# Fitting a nanobody to a CarD-like domain

The target is a bacterial protein containing a CarD-like/TRCF RNA polymerase-interacting domain.

Target sequence: MNFNIGDQVVHPVHGLGCVKDIRETSILGESVKVYVISTKKMELQIPLEKARGLGVRAVATPEQAETMLKIIRSPAKEDPFTANEGWYERGEELKKRIREGEAEDLAEIVRDLDKNSKIYELNIKEKEILIQTKELVIQELTYALGIPKSKVIEKVEDALKANLKKKVTR

Starting nanobody: EVQLVESGGGLVQAGGSLRLSCVASGIIDIEHRLAWYRQPPGNERDWVATIVGRIPNYADSVKGRFTVSRDNAKNTLYLQMNSLEPEDTATYYCWDEFRGIWGQGTLVTVSS

Computed backbone of the complex, before any changes:
């Protein structure tokens, strides 16, 4: 629930960030405690009570990072892509999963969308989600494993290739 | 205010071993990423090994020969280097990614 100063977090839209401060500020005339989160592009001020609803979470542990790679390497146990109908609702469902889920959920989304992108034409929203989520996963793994980004990219691509050699399970 | 000080470098013959240490002057309060890099003479700094929590990762060129570890109670990062080759000759640096700081380096020379 609560983050401390110095904690690394993931914002589903803004990427990795670090909690630099916890301070009180005035929002609409009321004193509210906020996290001050520094990301690569900007500084965010997020009310403590809203952080979870916005999808802010702790960055993956090294153990979770290894689990993410295992997930990406494995075939999907259930294939969520069964038909073309409802694909715009599917995009919204994916965004919800990203916002509400953990690091492992992002790994599942990348695994499943990447496999589908090599079998079928993804719609525009799915393509955007794949690109953005894959980049977020790479950033998170890079931080959690503490290795160069190029090595993380290599690990992810190798895991995706290994996945592709296996039949998707249902 | 955190400083990283490497030690343990020196001259060693091929096939030999060295153990490098990196001591942090402040308290490293987290399972943050700590890493070893090396800079061969006249070349760019290359990643060697990282340990996050208890999980190590290695560059392919050192896998099986080098072991990274740390002792959080002593604020110390170690690099055990075995089966050294002349190609391992470099200045070895400790890196704390969270704070964006490097140590001053320790020179390792491996003679044939």
């Amino acid at each position: 629930m609560n983050f401390n100063i110095g904690d690394q977090v993931v914002h589903p839209v803004h990427g990795l960030g670090c909690v630099k401060d916890i301070r009180e500020t005035s929002i609409l005339g009321e004193s509210v405690k906020v996290y001050v989160i520094s990301t690569k592009k900007m500084e965010l001020q997020i009310p403590l009570e809203k952080a979870r609803g916005l999808g802010v979470r702790a960055v993956a542990t090294p153990e979770q990072a290894e689990t993410m790679l295992k997930i990406i390497r494995s075939p999907a146990k259930e294939d969520p892509f069964t038909a073309n109908e409802g694909w715009y609702e599917r995009g919204e469902e994916l965004k919800k999963r990203i916002r509400e889920g953990e690091a492992e959920d992002l790994a599942e989304i990348v695994r499943d969308l990447d496999k589908n992108s090599k079998i079928y034409e993804l719609n525009i929203k799915e393509k955007e989600i794949l690109i953005q989520t894959k980049e977020l996963v790479i950033q998170e793994l890079t931080y959690a494993l503490g290795i160069p980004k190029s090595k993380v990219i290599e690990k992810v691509e190798d895991a995706l290739k290994a996945n592709l050699k296996k039949k998707v399970t249902r | 205010e955190v400083q990283l000080v490497e030690s343990g470098g020196g001259l060693v013959q091929a096939g030999g071993s060295l153990r490098l240490s990196c001591v942090a002057s402040g308290i490293i309060d987290i399972e943050h990423r700590l890493a070893w890099y090396r800079q061969p003479p006249g070349n760019e700094r290359d990643w060697v090994a990282t340990i996050v929590g208890r999980i190590p990762n290695y560059a392919d060129s050192v896998k099986g020969r080098f072991t990274v570890s740390r002792d959080n109670a002593k604020n110390t990062l170690y690099l055990q280097m075995n089966s050294l080759e002349p190609e391992d000759t470099a200045t070895y640096y400790c890196w704390d990614e969270f704070r964006g700081i490097w140590g001053q380096g320790t020179l390792v020379t491996v003679s044939s």

The site combines helical target residues (P62, E63, E66, T142 to L145, K151, E154 and K155) with a loop of G146, I147 and P148. Numbering is sequential along each chain, with no antibody scheme applied.

All structures and outcomes here are computed, and none is measured. Each step makes substitutions in the parent sequence, the best design so far. The first parent, the starting nanobody, has no reliable modelled position on the target.

## The CDR loops and the target surface

Step 1. Would one expect G53M/N57V/F98A to bind less well than the parent sequence?

Prediction: Yes, weaker binding is expected. CDR2 gains nonpolar side chains and CDR3 loses an aromatic ring. Neither design settles on the target, so contacts cannot explain the difference.

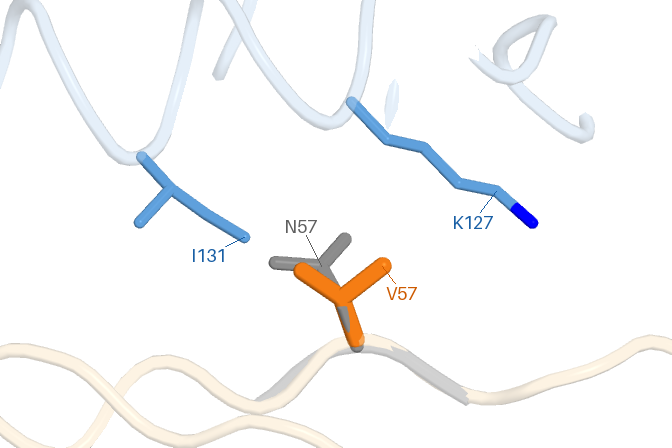
N57V near target K127 and I131, with the parent overlaid on the variant's pose, the old side chain gray, the new one orange and target residues blue. These views use one predicted model apiece and draw its polar contacts as dashes; a bond that most other predictions lack is treated as absent in the text.

Step 2. Were the binder to carry G53L alone, how would it fare?

Prediction: Likely worse than the parent. Leucine adds hydrophobic bulk to CDR2 and removes glycine's flexibility, but the binder's placement stays uncertain and the cause is unclear.

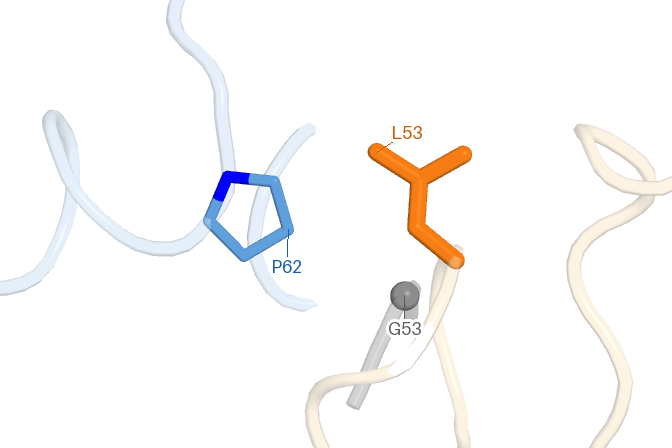
G53L beside target P62.

Step 3. Does binding hold its level through R33G/I55L/F98D?

Prediction: No, it weakens. CDR1 loses a positive charge, a CDR2 side chain changes its branching, and an acid replaces the CDR3 ring. Again there is no dependable interface to interpret.

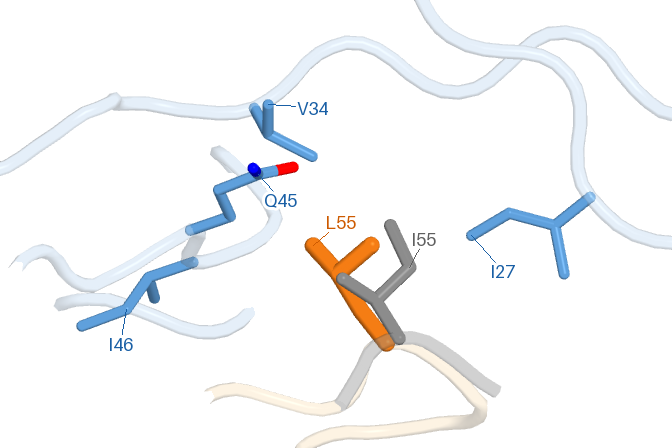
I55L near target I27, V34, Q45 and I46, with the parent overlaid on the variant's pose.

Step 4. Tighter or looser binding after E97R?

Prediction: Tighter, and the binder now takes a defined position. In CDR3, R97 hydrogen-bonds to the backbone of target Y143 and lies against Y143 and G146. The end of a helix exposes carbonyl oxygens, which plausibly welcome arginine's hydrogen-bond donors and repel glutamate. E97R is carried forward.

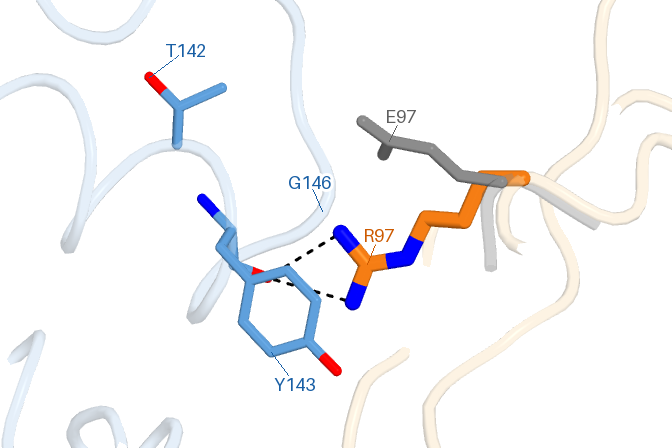
E97R with target T142, Y143 and G146.

## Around target Y143 and G146

Step 5. Is T50N/I55H/F98L an improvement or a regression?

Prediction: A large regression. In the parent's CDR2, T50 hydrogen-bonds to the backbone of target G146 and I55 rests against target P62 and E66, while F98 in CDR3 meets target Y143. The variant has no reliable placement. A more polar residue 55 or the missing ring could be responsible, as could the change at 50.

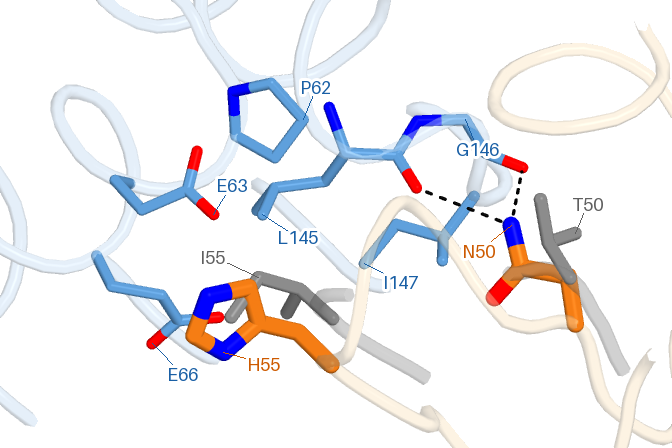
I55H and T50N with target P62, E63, E66 and L145 to I147.

Step 6. Would ordering T50H/R54A/N57Y give me a better binder?

Prediction: No, a far worse one, with no settled pose. In the parent's CDR2, T50 bonds to target G146, R54 forms a salt bridge with target E63, and N57 touches target I147. Alanine cannot keep the bridge and the new rings may crowd the loop, but these effects cannot be separated.

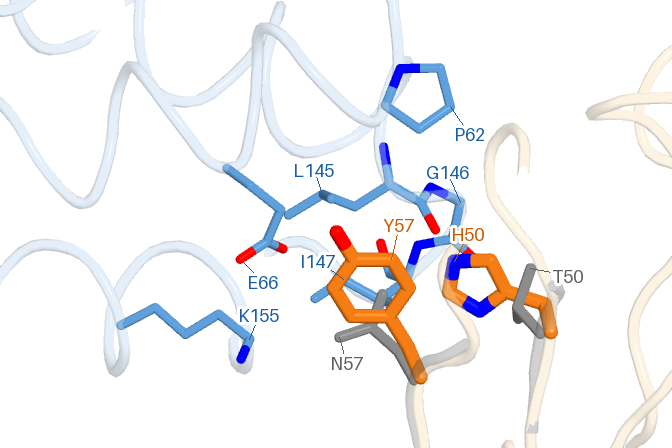
T50H and N57Y, overlaid on the parent's pose, with target P62, E66, L145 to I147 and K155.

Step 7. Should one anticipate weaker binding from R33P?

Prediction: Yes, much weaker. R33 in CDR1 has no lasting contact with the target, yet the model can no longer place the variant. The contacts do not explain this, although proline's restricted backbone might reshape the loop in this parent.

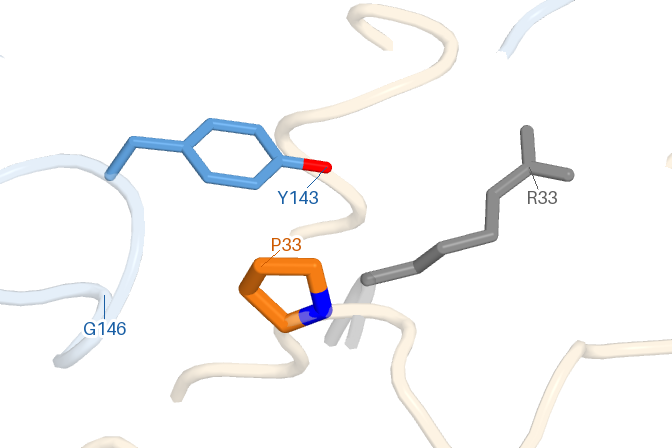
R33P, overlaid on the parent's pose, near target Y143 and G146.

Step 8. How would a binder carrying T50S/R97H/F98V compare with the parent?

Prediction: Likely far worse. The parent uses T50 of CDR2 and R97 and F98 of CDR3 to hold target Y143 and G146, and the variant's position is unresolved. Serine lacks threonine's methyl, histidine lacks arginine's reach and valine lacks a ring, so any of them could loosen that hold.

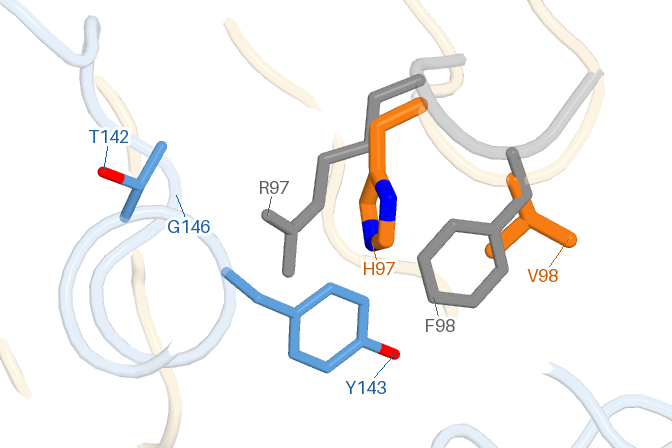
R97H and F98V, overlaid on the parent's pose, with target T142, Y143 and G146.

Step 9. Does binding survive R97Y intact?

Prediction: No, it weakens sharply. This lone CDR3 change removes the arginine bonded to target Y143's backbone, and the defined pose goes with it. Tyrosine is large and can donate a hydrogen bond, so the position probably needs arginine's charge or flexible reach as well.

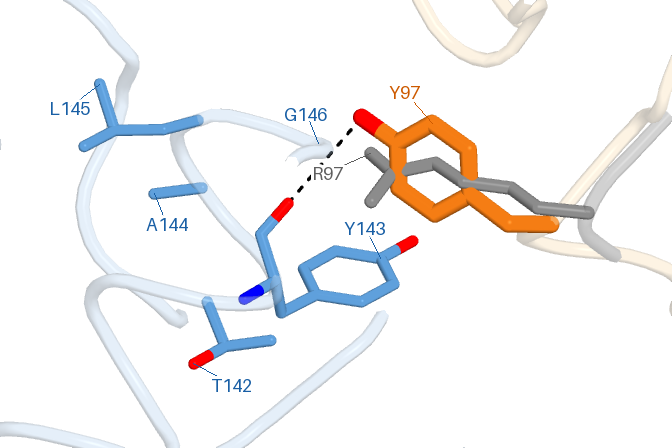
R97Y with target T142 to G146.

Step 10. Does R54Y/Y58W/F98M tighten or loosen binding?

Prediction: It loosens it greatly, leaving no trustworthy pose. In CDR2, R54 gives up the charge that pairs with target E63, and Y58, which has no steady contact, grows larger. In CDR3, a flexible chain replaces the ring against target Y143. The individual costs are unknown.

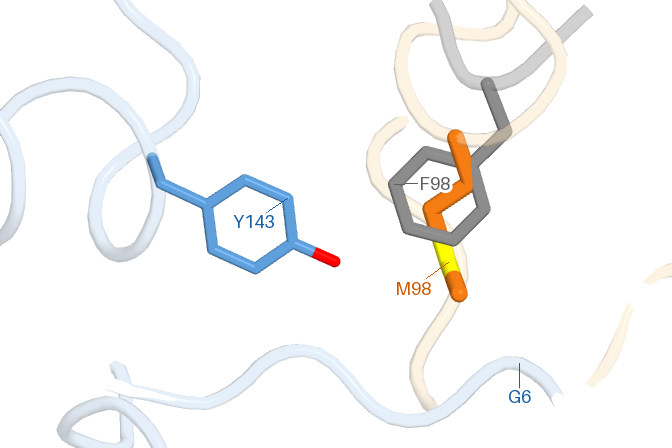
F98M with target G6 and Y143.

## CDR2 and the target's P62 helix

Step 11. Is T50I/G53K/N57H a gain or a loss for binding?

Prediction: Neither; it performs about on par, though in a different pose. Within CDR2, residue 50 trades its hydrogen bond to target G146 for nonpolar contact with target T61. Residue 57 leaves target I147 to hydrogen-bond with target E63. G53 grazes target P62, whereas K53 finds no steady partner. The new contacts may offset the lost ones, and the parent stays.

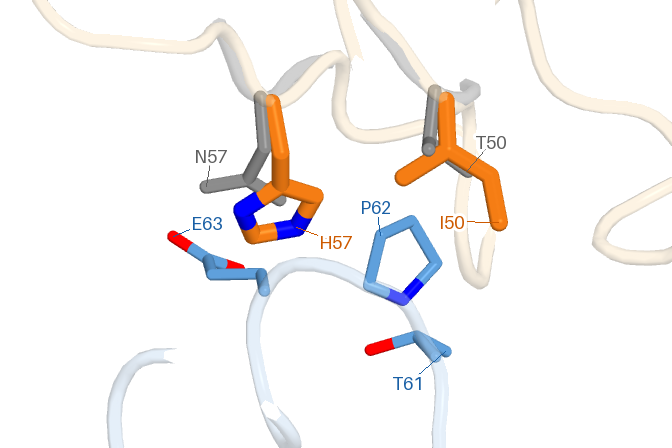
T50I and N57H with target T61, P62 and E63, the parent overlaid on the variant's pose.

Step 12. Would G53L/I55M/N57F be a better binder to order?

Prediction: Yes, a far better one. In CDR2, L53 lies across target P62, E63 and E66, where glycine only brushes P62. M55 keeps isoleucine's contact with target E66 but leaves P62. F57 reaches beyond asparagine's partner, target I147, to L145 and K155.

Nearby, binder H32, T50 and V52 gain contact with target P62, I147 and L145 respectively. Binder T50 lets go of target G146, and binder F98 of target Y143. Broader hydrophobic burial, including the carbon stems of charged residues, probably outweighs those losses. All three substitutions are carried forward and share the credit. G53L fares worse alone in step 2, so its value seems to depend on the surrounding sequence.

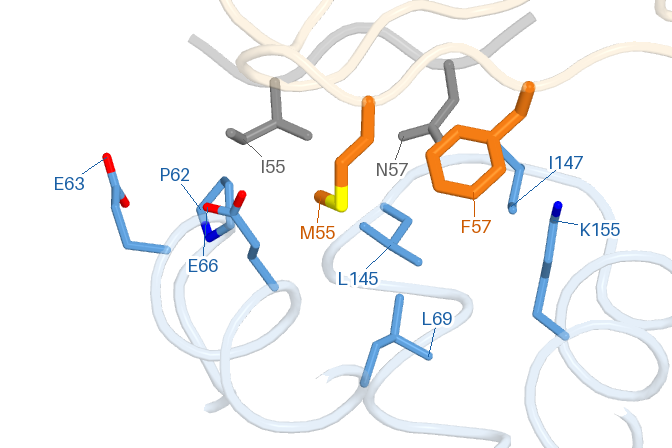
N57F and I55M with target P62, E63, E66, L145, I147 and K155.

## The L145–I147 patch and its edges

Step 13. Would one expect V52F/F57M/R97I to bind less well than the new parent?

Prediction: Yes, far less well, with no clear placement. In CDR2, a bulky ring replaces the valine against target L145, while residue 57 loses the ring covering target L145, I147 and K155. In CDR3, isoleucine cannot reproduce R97's hydrogen bonds to the backbone of target Y143 and A144. Each is a plausible cause.

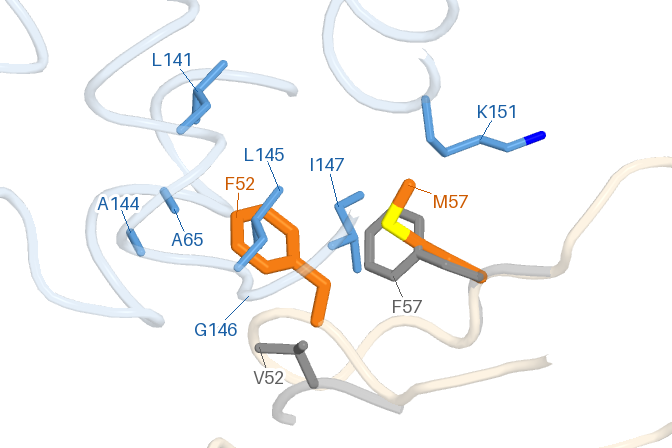
V52F and F57M, overlaid on the parent's pose, with target A65, L141, A144 to I147 and K151.

Step 14. Were the binder to carry F57Y, how would it fare?

Prediction: Likely far worse. One added hydroxyl on this CDR2 ring is enough to leave the pose undetermined. F57 nestles among target L145, I147 and K155, where there may be neither room nor a suitable partner for a polar tip.

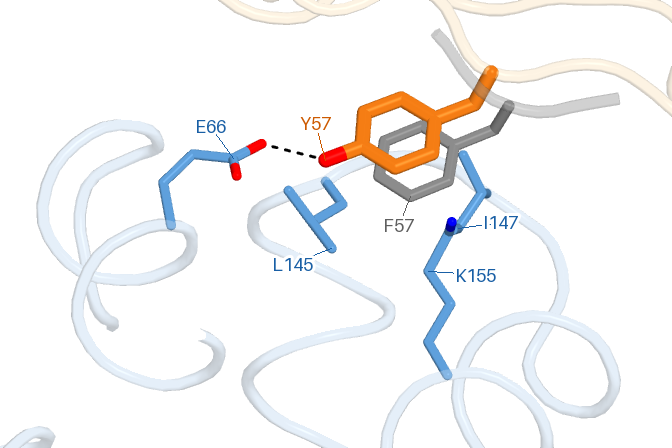
F57Y with target E66, L145, I147 and K155.

Step 15. Does binding come through E31S/R33P/P56E intact?

Prediction: Yes, and it improves. None of the old side chains has a steady target contact. In CDR1, P33 now sits against target L145 and G146, and S31 skims target P62 and E63, perhaps helped by shedding a negative charge. E56 in CDR2 remains uninvolved.

Binder T50 regains its hydrogen bond to target G146, binder M55 reaches target L145, and binder K63 no longer lies near the like-charged target K155. Contacts from binder H32 to target P62 and from binder R97 to target A144 lapse. The substitutions are carried forward together. Given step 7, proline at 33 apparently suits only some backgrounds.

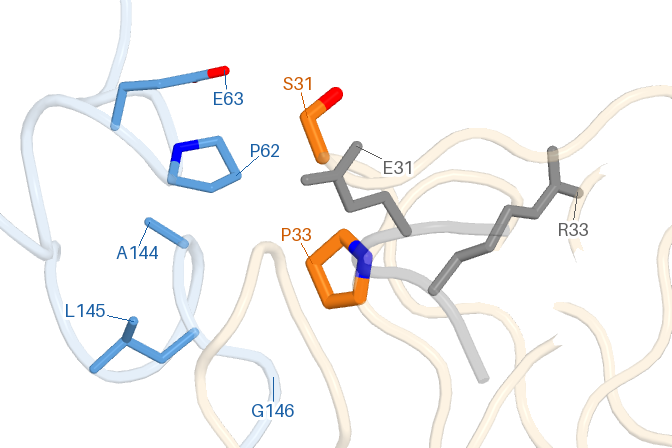
R33P and E31S with target P62, E63, A144, L145 and G146.

Step 16. Tighter or looser binding after M55N/Y58M/R97D?

Prediction: Much looser, with no dependable pose. In the parent's CDR2, M55 touches target E66 and L145, and Y58's backbone hydrogen-bonds to target K151. In CDR3, R97 bonds to the backbone of target T142 and Y143. Aspartate should suit those carbonyls poorly, and asparagine offers little hydrophobic surface, though neither is tested alone.

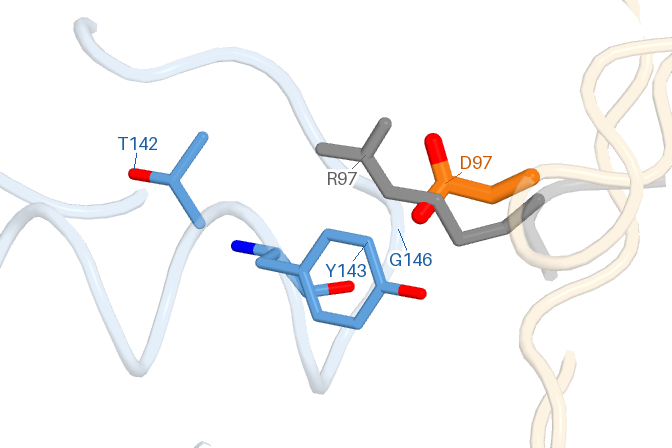
R97D, overlaid on the parent's pose, with target T142, Y143 and G146.

Step 17. Does L53S/F57L/F98Y mark an improvement or a regression?

Prediction: A large regression, although the binder still docks. In CDR2, S53 keeps target P62 and hydrogen-bonds to E63 but loses E66, and L57 keeps target L145 and I147 but loses K155. In CDR3, F98's contacts with target P62 and Y143 give way to Y98's glancing ones with G6, D7 and Y143.

Binder M55 gains target P62, but binder Y58 loses its bond to target K151, and binder R97 loses both its bond to target Y143 and its contact with G146. The new contacts seem too little to repay thinner packing and lost anchors.

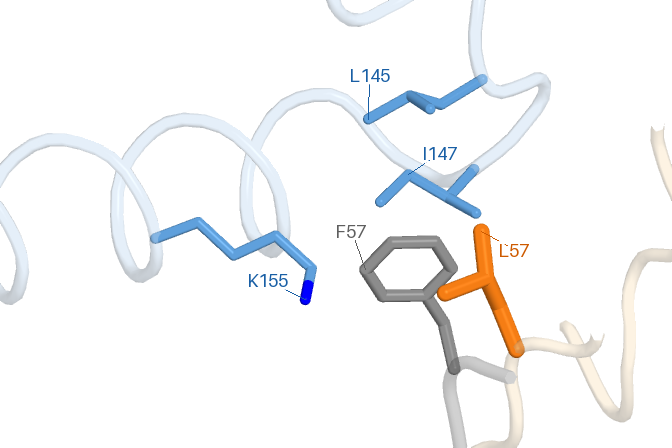
F57L with target L145, I147 and K155.

## The complete interface

The best design comes from step 15 and carries E31S/R33P/G53L/I55M/P56E/N57F/E97R. It is predicted to bind far better than the start, through a confidently modelled interface.

Final sequence: EVQLVESGGGLVQAGGSLRLSCVASGIIDISHPLAWYRQPPGNERDWVATIVLRMEFYADSVKGRFTVSRDNAKNTLYLQMNSLEPEDTATYYCWDRFRGIWGQGTLVTVSS

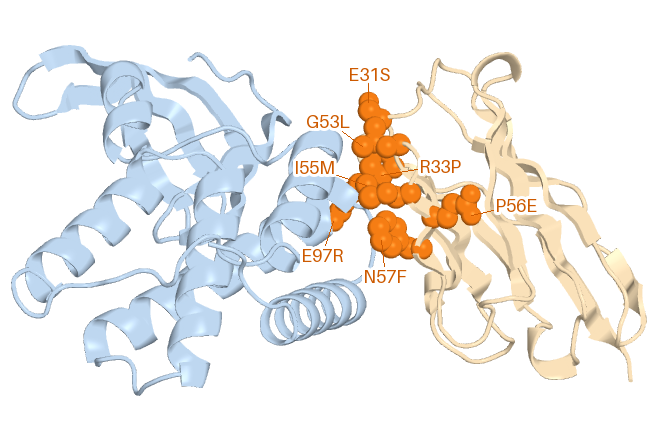
The final complex, with the target pale blue, the binder pale orange and side chains that differ from the start as orange spheres.

The predictions favor arginine at binder position 97, bonding to the backbone of target T142 and Y143, and phenylalanine at 57, covering target L145, I147 and K155. Single substitutions support both choices.

Around them, the models favor a nonpolar binder surface: L53 and M55 toward the target's P62 helix, V52 and P33 against target L145, and F98 against target P62 and Y143. Binder T50 supplies a small hydroxyl side chain for the backbone of target G146. In the framework, W47 covers target I147, P148 and K151, and D60 pairs with target K151 despite lying near the like-charged E154. Binder Y58 also holds K151 through its backbone. These roles rest on modelled contacts and grouped substitutions, so they are less certain.

The predictions argue against tyrosine at binder 57 or 97 and glutamate at 97. More tentatively, they disfavor short polar residues at 53 and 55 and replacing F98. L53 and P33 are favored only in combination with other substitutions, since each is predicted to weaken binding when introduced alone into an earlier parent.